Mutational trials of an antibody Fv against Snapin

Target, the SNARE-associated protein Snapin: MAATAGLSSPAGPVDRDVFAEGLLEFLRPAVGQLDSHVHAVRESQVELREHIDSLAAELCRINEDQKVALDLDPYVKKLLNARRRVVLVNNILQNAQERLRRLSHSVGKETARRKAFLDTSSNYPHSSPSK

Starting Fv, with heavy (HC) and light (LC) chains each numbered sequentially: VH: EVQLQESGPSLVKPSQTLSLTCSVTGDSSSYDSWNWIRKFPGNKLEYMGYIDFDDYIGYNPSLESRISITRDTSKNQYYLQLNSVTTEDTATYFCARTNLFHEIDYWGQGTTLTVSS VL: QAVVTQESALTTSPGETVTLTCRSSTGAVTTGNYANWVQEKPDHLFTGLIGGTSNRLPGVPARFSGSLIGDKAALTITGAQTEDEAIYFCALEYNLLWVFGGGTKLTVL

The two are predicted to dock like this:
Amino acid sequence: MAATAGLSSPAGPVDRDVFAEGLLEFLRPAVGQLDSHVHAVRESQVELREHIDSLAAELCRINEDQKVALDLDPYVKKLLNARRRVVLVNNILQNAQERLRRLSHSVGKETARRKAFLDTSSNYPHSSPSK
Amino acid sequence: EVQLQESGPSLVKPSQTLSLTCSVTGDSSSYDSWNWIRKFPGNKLEYMGYIDFDDYIGYNPSLESRISITRDTSKNQYYLQLNSVTTEDTATYFCARTNLFHEIDYWGQGTTLTVSS
Amino acid sequence: QAVVTQESALTTSPGETVTLTCRSSTGAVTTGNYANWVQEKPDHLFTGLIGGTSNRLPGVPARFSGSLIGDKAALTITGAQTEDEAIYFCALEYNLLWVFGGGTKLTVL
């Protein structure tokens, strides 16, 4: 029966509004959680960079002492090259976090708009007979 | 002791390319980075960019389309090129060293550049 | 995109202690910003004072010290002298690039 299939369309105005609100409520906390995880990774990358800097500085001081039998110069340069890669990763994560922040803001605004539309499109405003 | 000296033209016309040289003498480490900084009339400093011991380069994003920093290790010289200059590029240009400990410890005397027709 | 902010001017007297501050628009200043303080005297004479937040550079008088105070980097001059009249810039490092503050004009009267 094609008539019953046509009436089950998911594009009905009330059904779409309720579905969109449910999707936005799901997305809002998911985006927020992802932003928190990206932030935690960024902080870990900053700590790693600082550890690399500290180790490179200590190796440099030992190498300058001139009493060490080992040439530590290649290891200091390897550490500083690794630090450069950590900085690159942090730049990528910073861009990702900025995108997530914009998405979180957009989801928040759309949630508020959808909630306002649902309140005004209900049968009758509950709190305001004077209008 | 490390000494830095900037050199180059004092006057450049709009749309031309600025080319400056930083000559370094004295004891330097194989881990240093070499920075270019400019000071505008009105006492604002702008960091322009660096080249490090391994030829990695970083630029201030506001200048990235116009700036080039290079070096010649055999002469211990560092070069700044800035394309398509305008009167807003009028400034005193400095080179400065950053050591491994993230200390900007030696500065050149600066060279003043005026962009004018 | 980071903006580094300093007091535009401060006035002190010989023998007094004065503190200059350096704020980051991205949040609290940490040791990972490796704050530097640079002194400018007439005829574009730039001298590094403090690097790595608190390390006094060679030849810098002991009255200059660097620290973190709250969420800012700070330069403290303990017992200011008339020759300390100068412009003081801070620089903060972000991803291997320096960002300078607007400078603080210190007057010693």
């Amino acid at each position: 029966m094609a008539a019953t299939a046509g009436l089950s369309s998911p594009a009905g105005p009330v059904d779409r509004d309720v579905f969109a609100e449910g999707l936005l409520e799901f997305l809002r906390p998911a985006v927020g959680q992802l932003d928190s995880h990206v932030h935690a990774v960024r902080e870990s990358q900053v700590e790693l960079r600082e550890h690399i800097d500290s180790l490179a500085a200590e190796l440099c001081r030992i190498n300058e002492d001139q009493k060490v039998a080992l040439d530590l110069d290649p290891y200091v340069k390897k550490l500083l090259n690794a630090r450069r890669r950590v900085v690159l990763v942090n730049n990528i994560l910073q861009n990702a976090q900025e995108r997530l922040r914009r998405l979180s803001h957009s989801v928040g605004k759309e949630t508020a708009r959808r909630k306002a539309f649902l309140d005004t499109s209900s049968n009758y405003p509950h709190s305001s007979p004077s209008k | 002791e490390v000494q830095l000296q900037e050199s180059g033209p004092s006057l450049v016309k709009p749309s031309q390319t600025l080319s400056l040289t930083c000559s370094v003498t004295g004891d330097s480490s194989s881990y240093d980075s070499w920075n270019w900084i400019r000071k505008f009339p009105g006492n604002k400093l702008e960091y322009m960019g660096y080249i490090d011991f391994d030829d990695y380069i970083g630029y201030n994003p506001s200048l990235e389309s116009r700036i080039s920093i290079t070096r010649d290790t055999s002469k211990n010289q560092y070069y700044l090129q800035l394309n398509s200059v305008t009167t807003e590029d009028t400034a005193t240009y400095f080179c400065a060293r950053t050591n491994l400990f993230h200390e900007i410890d030696y500065w050149g005397q600066g060279t003043t550049l005026t962009v004018s027709s | 995109q980071a903006v580094v902010t300093q007091e535009s001017a401060l006035t002190t007297s010989p023998g007094e202690t004065v503190t200059l501050t350096c704020r980051s628009s991205t949040g609290a200043v940490t040791t990972g910003n490796y704050a530097n303080w640079v002194q400018e005297k007439p005829d574009h004479l730039f001298t590094g004072l403090i690097g790595g937040t608190s390390n006094r550079l060679p030849g810098v008088p002991a009255r200059f010290s660097g620290s973190l105070i709250g969420d800012k980097a700070a330069l403290t001059i303990t017992g200011a002298q008339t020759e300390d009249e100068a412009i003081y810039f801070c620089a903060l490092e972000y991803n291997l690039l320096w960002v300078f503050g607007g400078g603080t004009k210190l007057t010693v009267l």

All structures and binding changes described here were computed rather than measured.

Trial 1 introduced HC Tyr56Trp in CDR-H2, where the tyrosine lay against target Arg84. The variant's predicted binding paralleled that of the starting design, which remained the baseline. Tryptophan kept the Arg84 contact and reached target Leu88, while HC Asp54 gained a salt bridge to Arg84. These added contacts did not explain the level result.

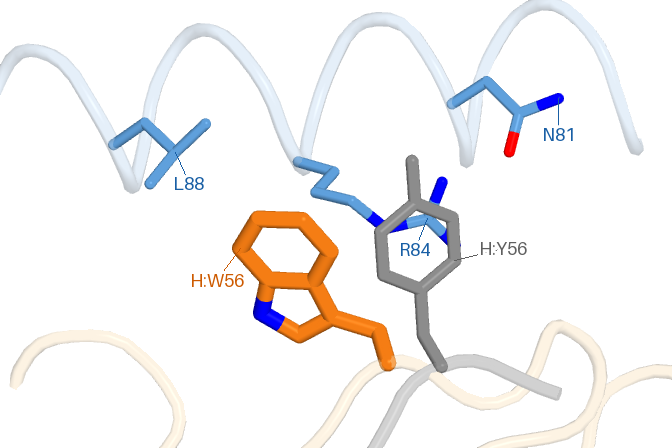
HC Tyr56Trp, with the old side chain in gray, the new one in orange, and target Asn81, Arg84 and Leu88 in blue. Each close-up shows one of several predicted models, with close polar atoms joined by dashes; a bond that most other predictions lack is treated as absent in the text.

Trial 2 tested HC Tyr31Trp in CDR-H1. The tyrosine contacted target Cys60, Asp73, Val76, Lys77 and Leu80 and hydrogen-bonded to Asp73. With this mutation, predicted binding dropped, and the baseline was kept. The variant could not be placed reliably, but the bulkier indole may have fitted poorly, and it lacked the hydroxyl suited to bonding with Asp73.

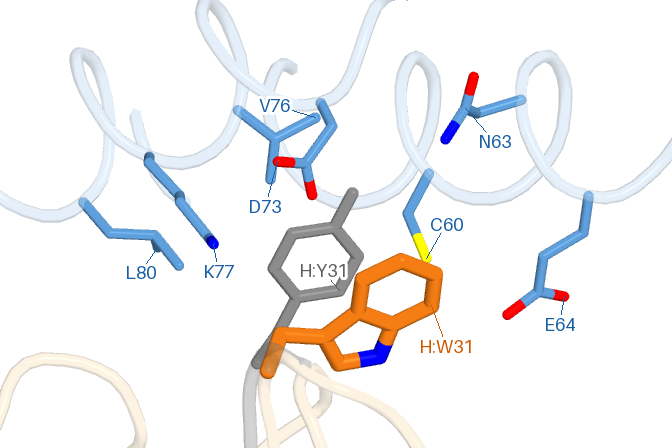
HC Tyr31Trp, overlaid on the baseline pose, with target Cys60, Asp73, Val76, Lys77 and Leu80.

Trial 3 combined HC Tyr31Ala, at the same site, with LC Tyr34Trp in CDR-L1. LC Tyr34 rested on target Asp53 and hydrogen-bonded to it and to Arg49. The predicted outcome was a large loss of affinity, and neither mutation was retained. No dependable pose emerged. Alanine plausibly left the surface around target Val76 and Leu80 uncovered, although the LC mutation may also have contributed.

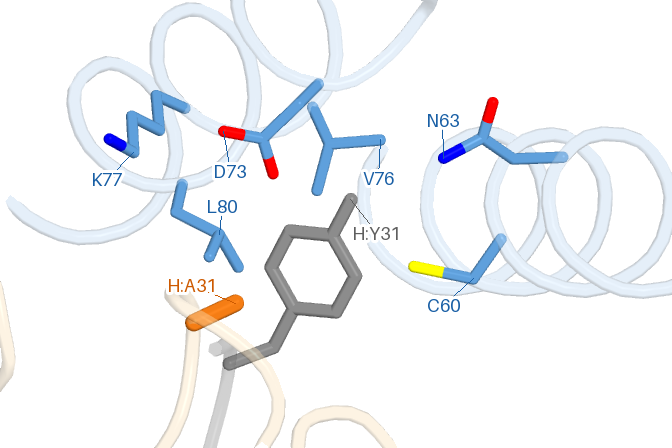
HC Tyr31Ala with target Cys60, Asp73, Val76, Lys77 and Leu80.

Trial 4 paired HC Tyr31Val, removing the ring beside target Asp73, with HC Asp54Asn in CDR-H2, where the aspartate hydrogen-bonded to target Asn81. In predicted binding, the variant greatly underperformed the baseline and was discarded. Its placement was uncertain. Valine was probably too short to substitute for tyrosine, and asparagine removed a negative charge near target Arg84.

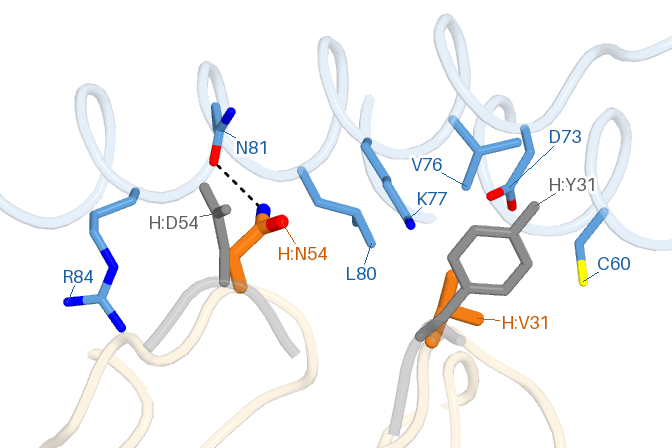
HC Tyr31Val and HC Asp54Asn with target Asp73, Lys77, Leu80, Asn81 and Arg84.

Trial 5 joined HC Tyr31Asp to HC Phe53Ile in CDR-H2. Both original rings lay against target Lys77 and Leu80. Given these mutations, computed binding fell sharply, and the baseline stood. The new contacts could not be assigned with confidence. Aspartate may have been repelled by target Asp73, and neither replacement offered a flat face to Leu80 or the aliphatic stem of Lys77.

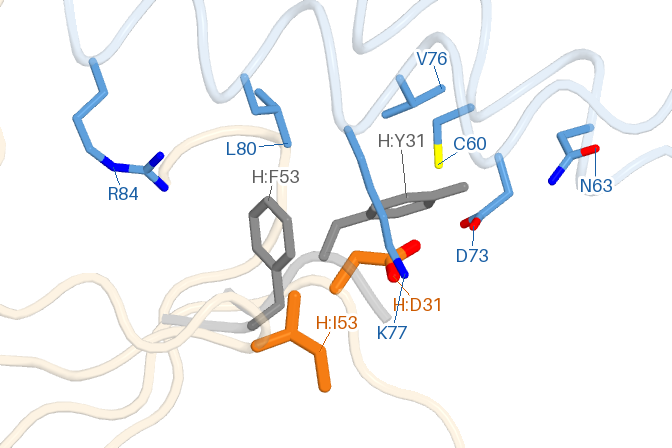
HC Tyr31Asp and HC Phe53Ile, overlaid on the baseline pose, with target Asp73, Val76, Lys77 and Leu80.

Trial 6 introduced HC Asp52Ala in CDR-H2 together with LC Tyr34Pro. The aspartate formed a salt bridge with target Arg84, and the tyrosine hydrogen-bonded to target Arg49 and Asp53. The predicted outcome was a gain of affinity, and both mutations entered the baseline. Alanine only grazed Arg84, as proline did Arg49. However, HC Asp54 took over the Arg84 salt bridge, and LC Thr31 gained a backbone hydrogen bond to Arg49. HC His102 left target Asp53 and settled against Arg83, while HC Leu100 lost contact with target Ala57. The smaller side chains may have let the Fv reseat, but their separate effects were unresolved.

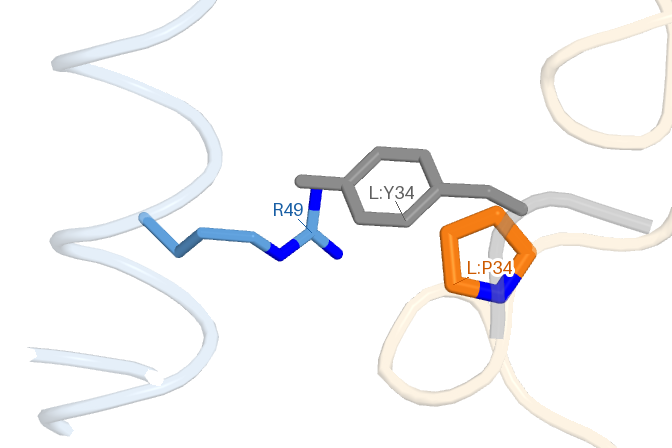
LC Tyr34Pro with target Arg49, showing the earlier binder overlaid on the variant's pose.

Trial 7 combined HC Tyr31Met with LC Leu96Gln in CDR-L3. The tyrosine still bonded to target Asp73 and touched Val76, Lys77 and Leu80, while the leucine sat against target Arg84, Val87 and Leu88. The variant's predicted binding fell far short of the baseline, and it was set aside. No reliable pose was obtained. Methionine lacked both ring and hydroxyl, and polar glutamine probably suited the Val87 and Leu88 patch poorly.

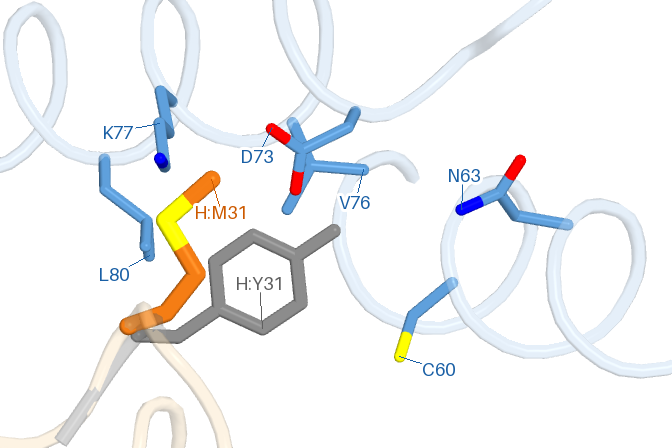
HC Tyr31Met, overlaid on the baseline pose, with target Asp73, Val76, Lys77 and Leu80.

Trial 8 tested HC Asp54Tyr with LC Thr31Ser in CDR-L1. The aspartate paired with target Arg84, and the threonine had a hydrogen bond to target Glu50 besides its backbone bond to Arg49. With these mutations, modelled binding declined, so neither was kept. Serine preserved both bonds. The new tyrosine leaned on target Lys77, and hydrogen bonds appeared from HC Tyr50 to target Arg84 and from HC Tyr56 to target Asn81. The lost salt bridge seemed the likelier cause, although it was not tested alone.

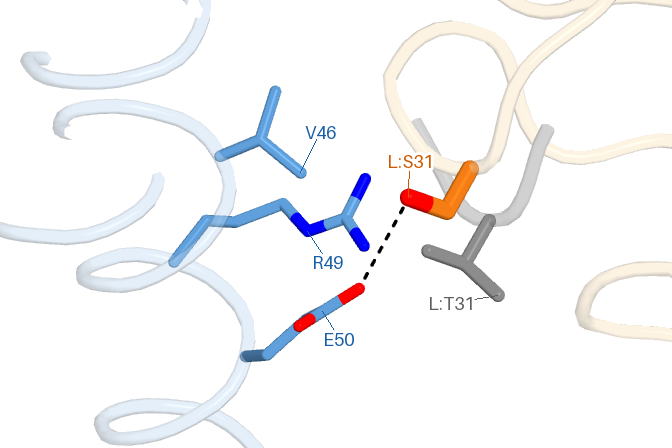
LC Thr31Ser with target Val46, Arg49 and Glu50.

Trial 9 paired HC His102Leu in CDR-H3 with LC Thr31Lys. The histidine lay against target Arg83 and hydrogen-bonded to it, while the threonine bonded to target Arg49 and Glu50. A gain of affinity was predicted, and the variant became the baseline. Leucine stayed against Arg83, whereas lysine only brushed target Val46 and Glu50. HC Leu100 gained a backbone hydrogen bond to Arg83 and lost contact with target Cys60, and LC Glu93 switched its salt bridge from Arg83 to Arg49. The benefit may have come from this rearrangement around the arginines, and could not be assigned to either mutation.

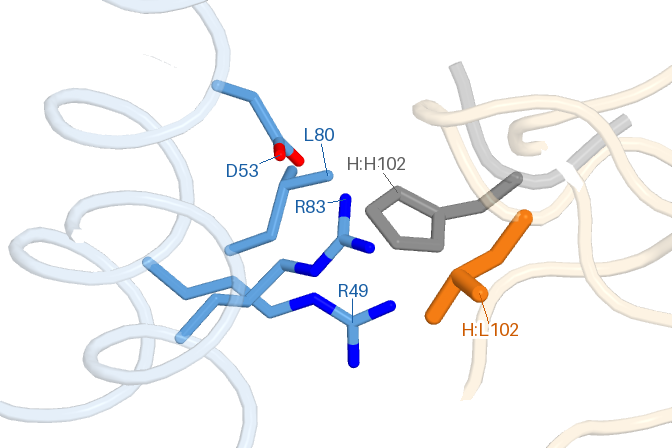
HC His102Leu with target Arg49, Asp53, Leu80 and Arg83.

Trial 10 introduced HC Asp54Ile and HC Leu102Tyr, replacing the salt-bridge partner of target Arg84 and the residue resting on target Arg83. The variant greatly underperformed the baseline in predicted binding and was not retained. Isoleucine met target Lys77 and Leu80, and tyrosine remained on Arg83. HC Tyr31 exchanged target Lys77 for Cys60, HC Leu100 regained target Ala57, and LC Leu96 lost target Leu88. As in trial 8, nonpolar contact apparently could not replace the charge pair, although HC Tyr102 may have shared responsibility.

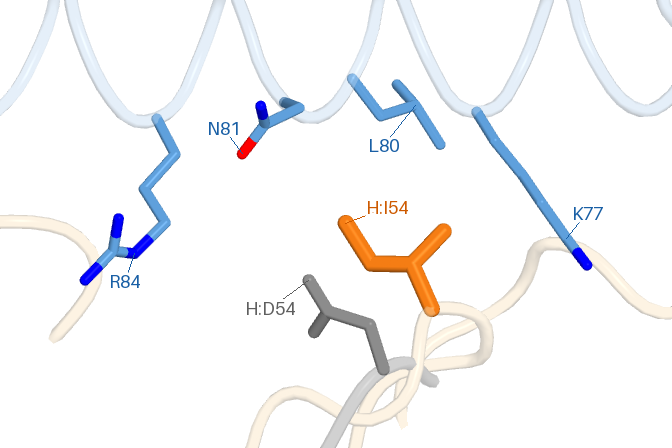
HC Asp54Ile with target Lys77, Leu80, Asn81 and Arg84.

Trial 11 combined HC Tyr31Asn and HC Phe53Leu. Both rings covered target Lys77 and Leu80, and the tyrosine also engaged Asp73 and Val76. Given this pair, predicted binding dropped steeply, leaving the baseline unchanged. The variant's pose was too uncertain to interpret. Asparagine could still form hydrogen bonds and leucine was still hydrophobic, so the loss suggested a need for the size and shape of one or both rings.

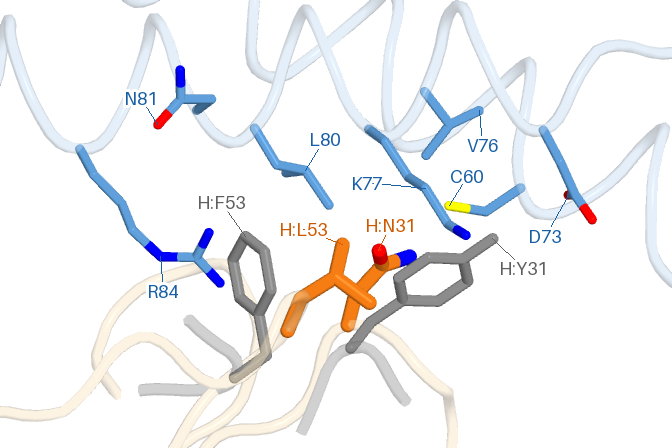
HC Tyr31Asn and HC Phe53Leu with target Asp73, Val76, Lys77 and Leu80.

Trial 12 tested HC Leu102Trp alone, at the contact with target Arg83. The predicted outcome was essentially no change in affinity, and leucine was kept. Tryptophan made only glancing contact with target Arg49 and Arg83, while HC Tyr31 regained target Cys60. The position appeared to accommodate extra bulk without profiting from it.

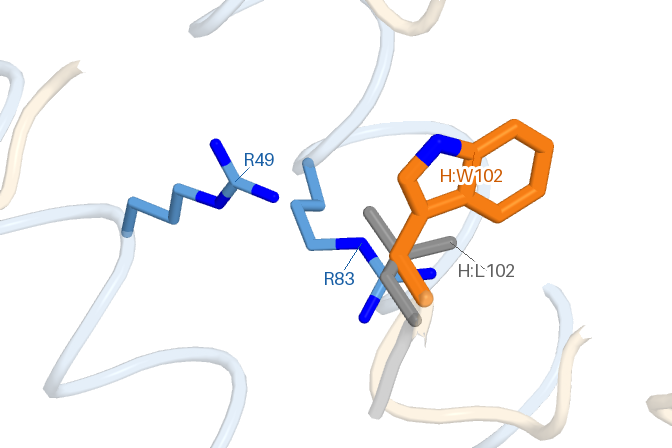
HC Leu102Trp with target Arg49 and Arg83.

Trial 13 introduced LC Asn95Gly in CDR-L3, where the asparagine rested on target Asn91. The variant outperformed the baseline in predicted binding and replaced it. Glycine scarcely reached target Val87, Leu88 and Asn91, but LC Asn33 now hydrogen-bonded to target Gln94, LC Tyr94 lay against that same glutamine, and HC Tyr31 regained target Cys60. Removing the side chain, or freeing the backbone, probably let neighbouring residues approach the helix.

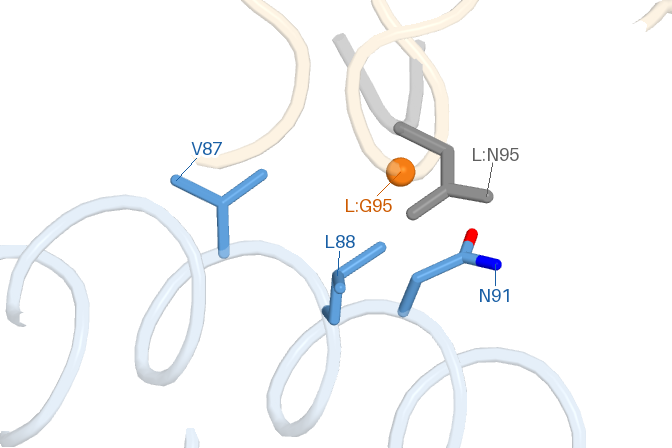
LC Asn95Gly with target Val87, Leu88 and Asn91.

Trial 14 tested HC Leu102Ile, where the leucine still lay against target Arg83. With this mutation, computed binding stayed about level, and the baseline was retained. Isoleucine made the same contact, suggesting that the arginine's aliphatic stem was largely indifferent to side-chain branching.

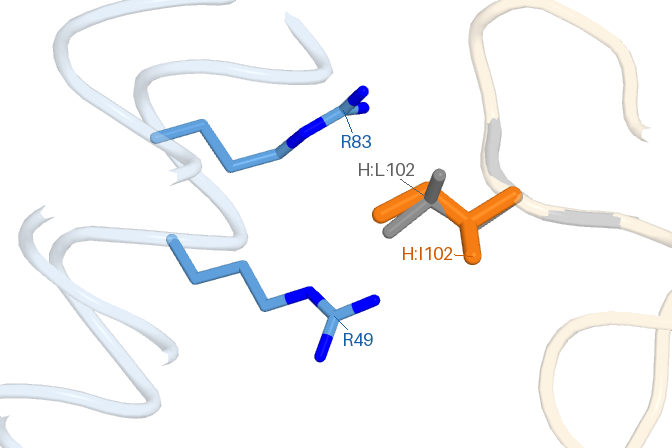
HC Leu102Ile with target Arg49 and Arg83.

The best design was that of trial 13, carrying HC Asp52Ala and His102Leu with LC Thr31Lys, Tyr34Pro and Asn95Gly. Its interface was modelled with confidence, and its predicted binding was far better than that of the starting Fv.

Final sequence: VH: EVQLQESGPSLVKPSQTLSLTCSVTGDSSSYDSWNWIRKFPGNKLEYMGYIAFDDYIGYNPSLESRISITRDTSKNQYYLQLNSVTTEDTATYFCARTNLFLEIDYWGQGTTLTVSS VL: QAVVTQESALTTSPGETVTLTCRSSTGAVTKGNPANWVQEKPDHLFTGLIGGTSNRLPGVPARFSGSLIGDKAALTITGAQTEDEAIYFCALEYGLLWVFGGGTKLTVL

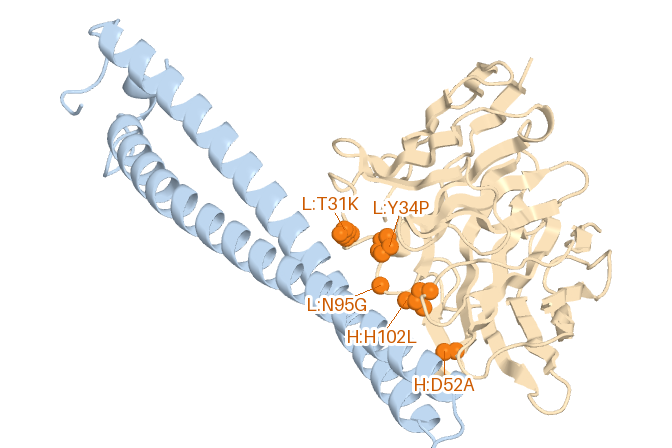
The final complex, with Snapin in pale blue, the Fv in pale orange and the mutated side chains as orange spheres.

Overall, the predictions favored aromatic cover of the helical surface around target Val76, Lys77 and Leu80, supplied by HC Tyr31, which also bonded to target Asp73, and by HC Phe53. Every variant lacking HC Tyr31 lost predicted affinity, although only tryptophan was tested alone and HC Phe53 was never changed separately. They also favored complementary charges: in the final model, HC Asp54 paired with target Arg84, LC Glu93 with target Arg49, and LC Lys31 with target Glu50. Aliphatic side chains completed the core, with HC Leu100 on target Leu80, LC Leu96 on target Val87 and Leu88, and HC Leu102 on target Arg83, where isoleucine or tryptophan served about equally.

Compact residues were favored at LC position 95 and, as a pair, at HC position 52 and LC position 34, even at the cost of direct contacts. The predictions argued against replacing HC Tyr31 and, on the weaker evidence of paired mutations, against removing the ring of HC Phe53, neutralizing HC Asp54 or making LC Leu96 polar.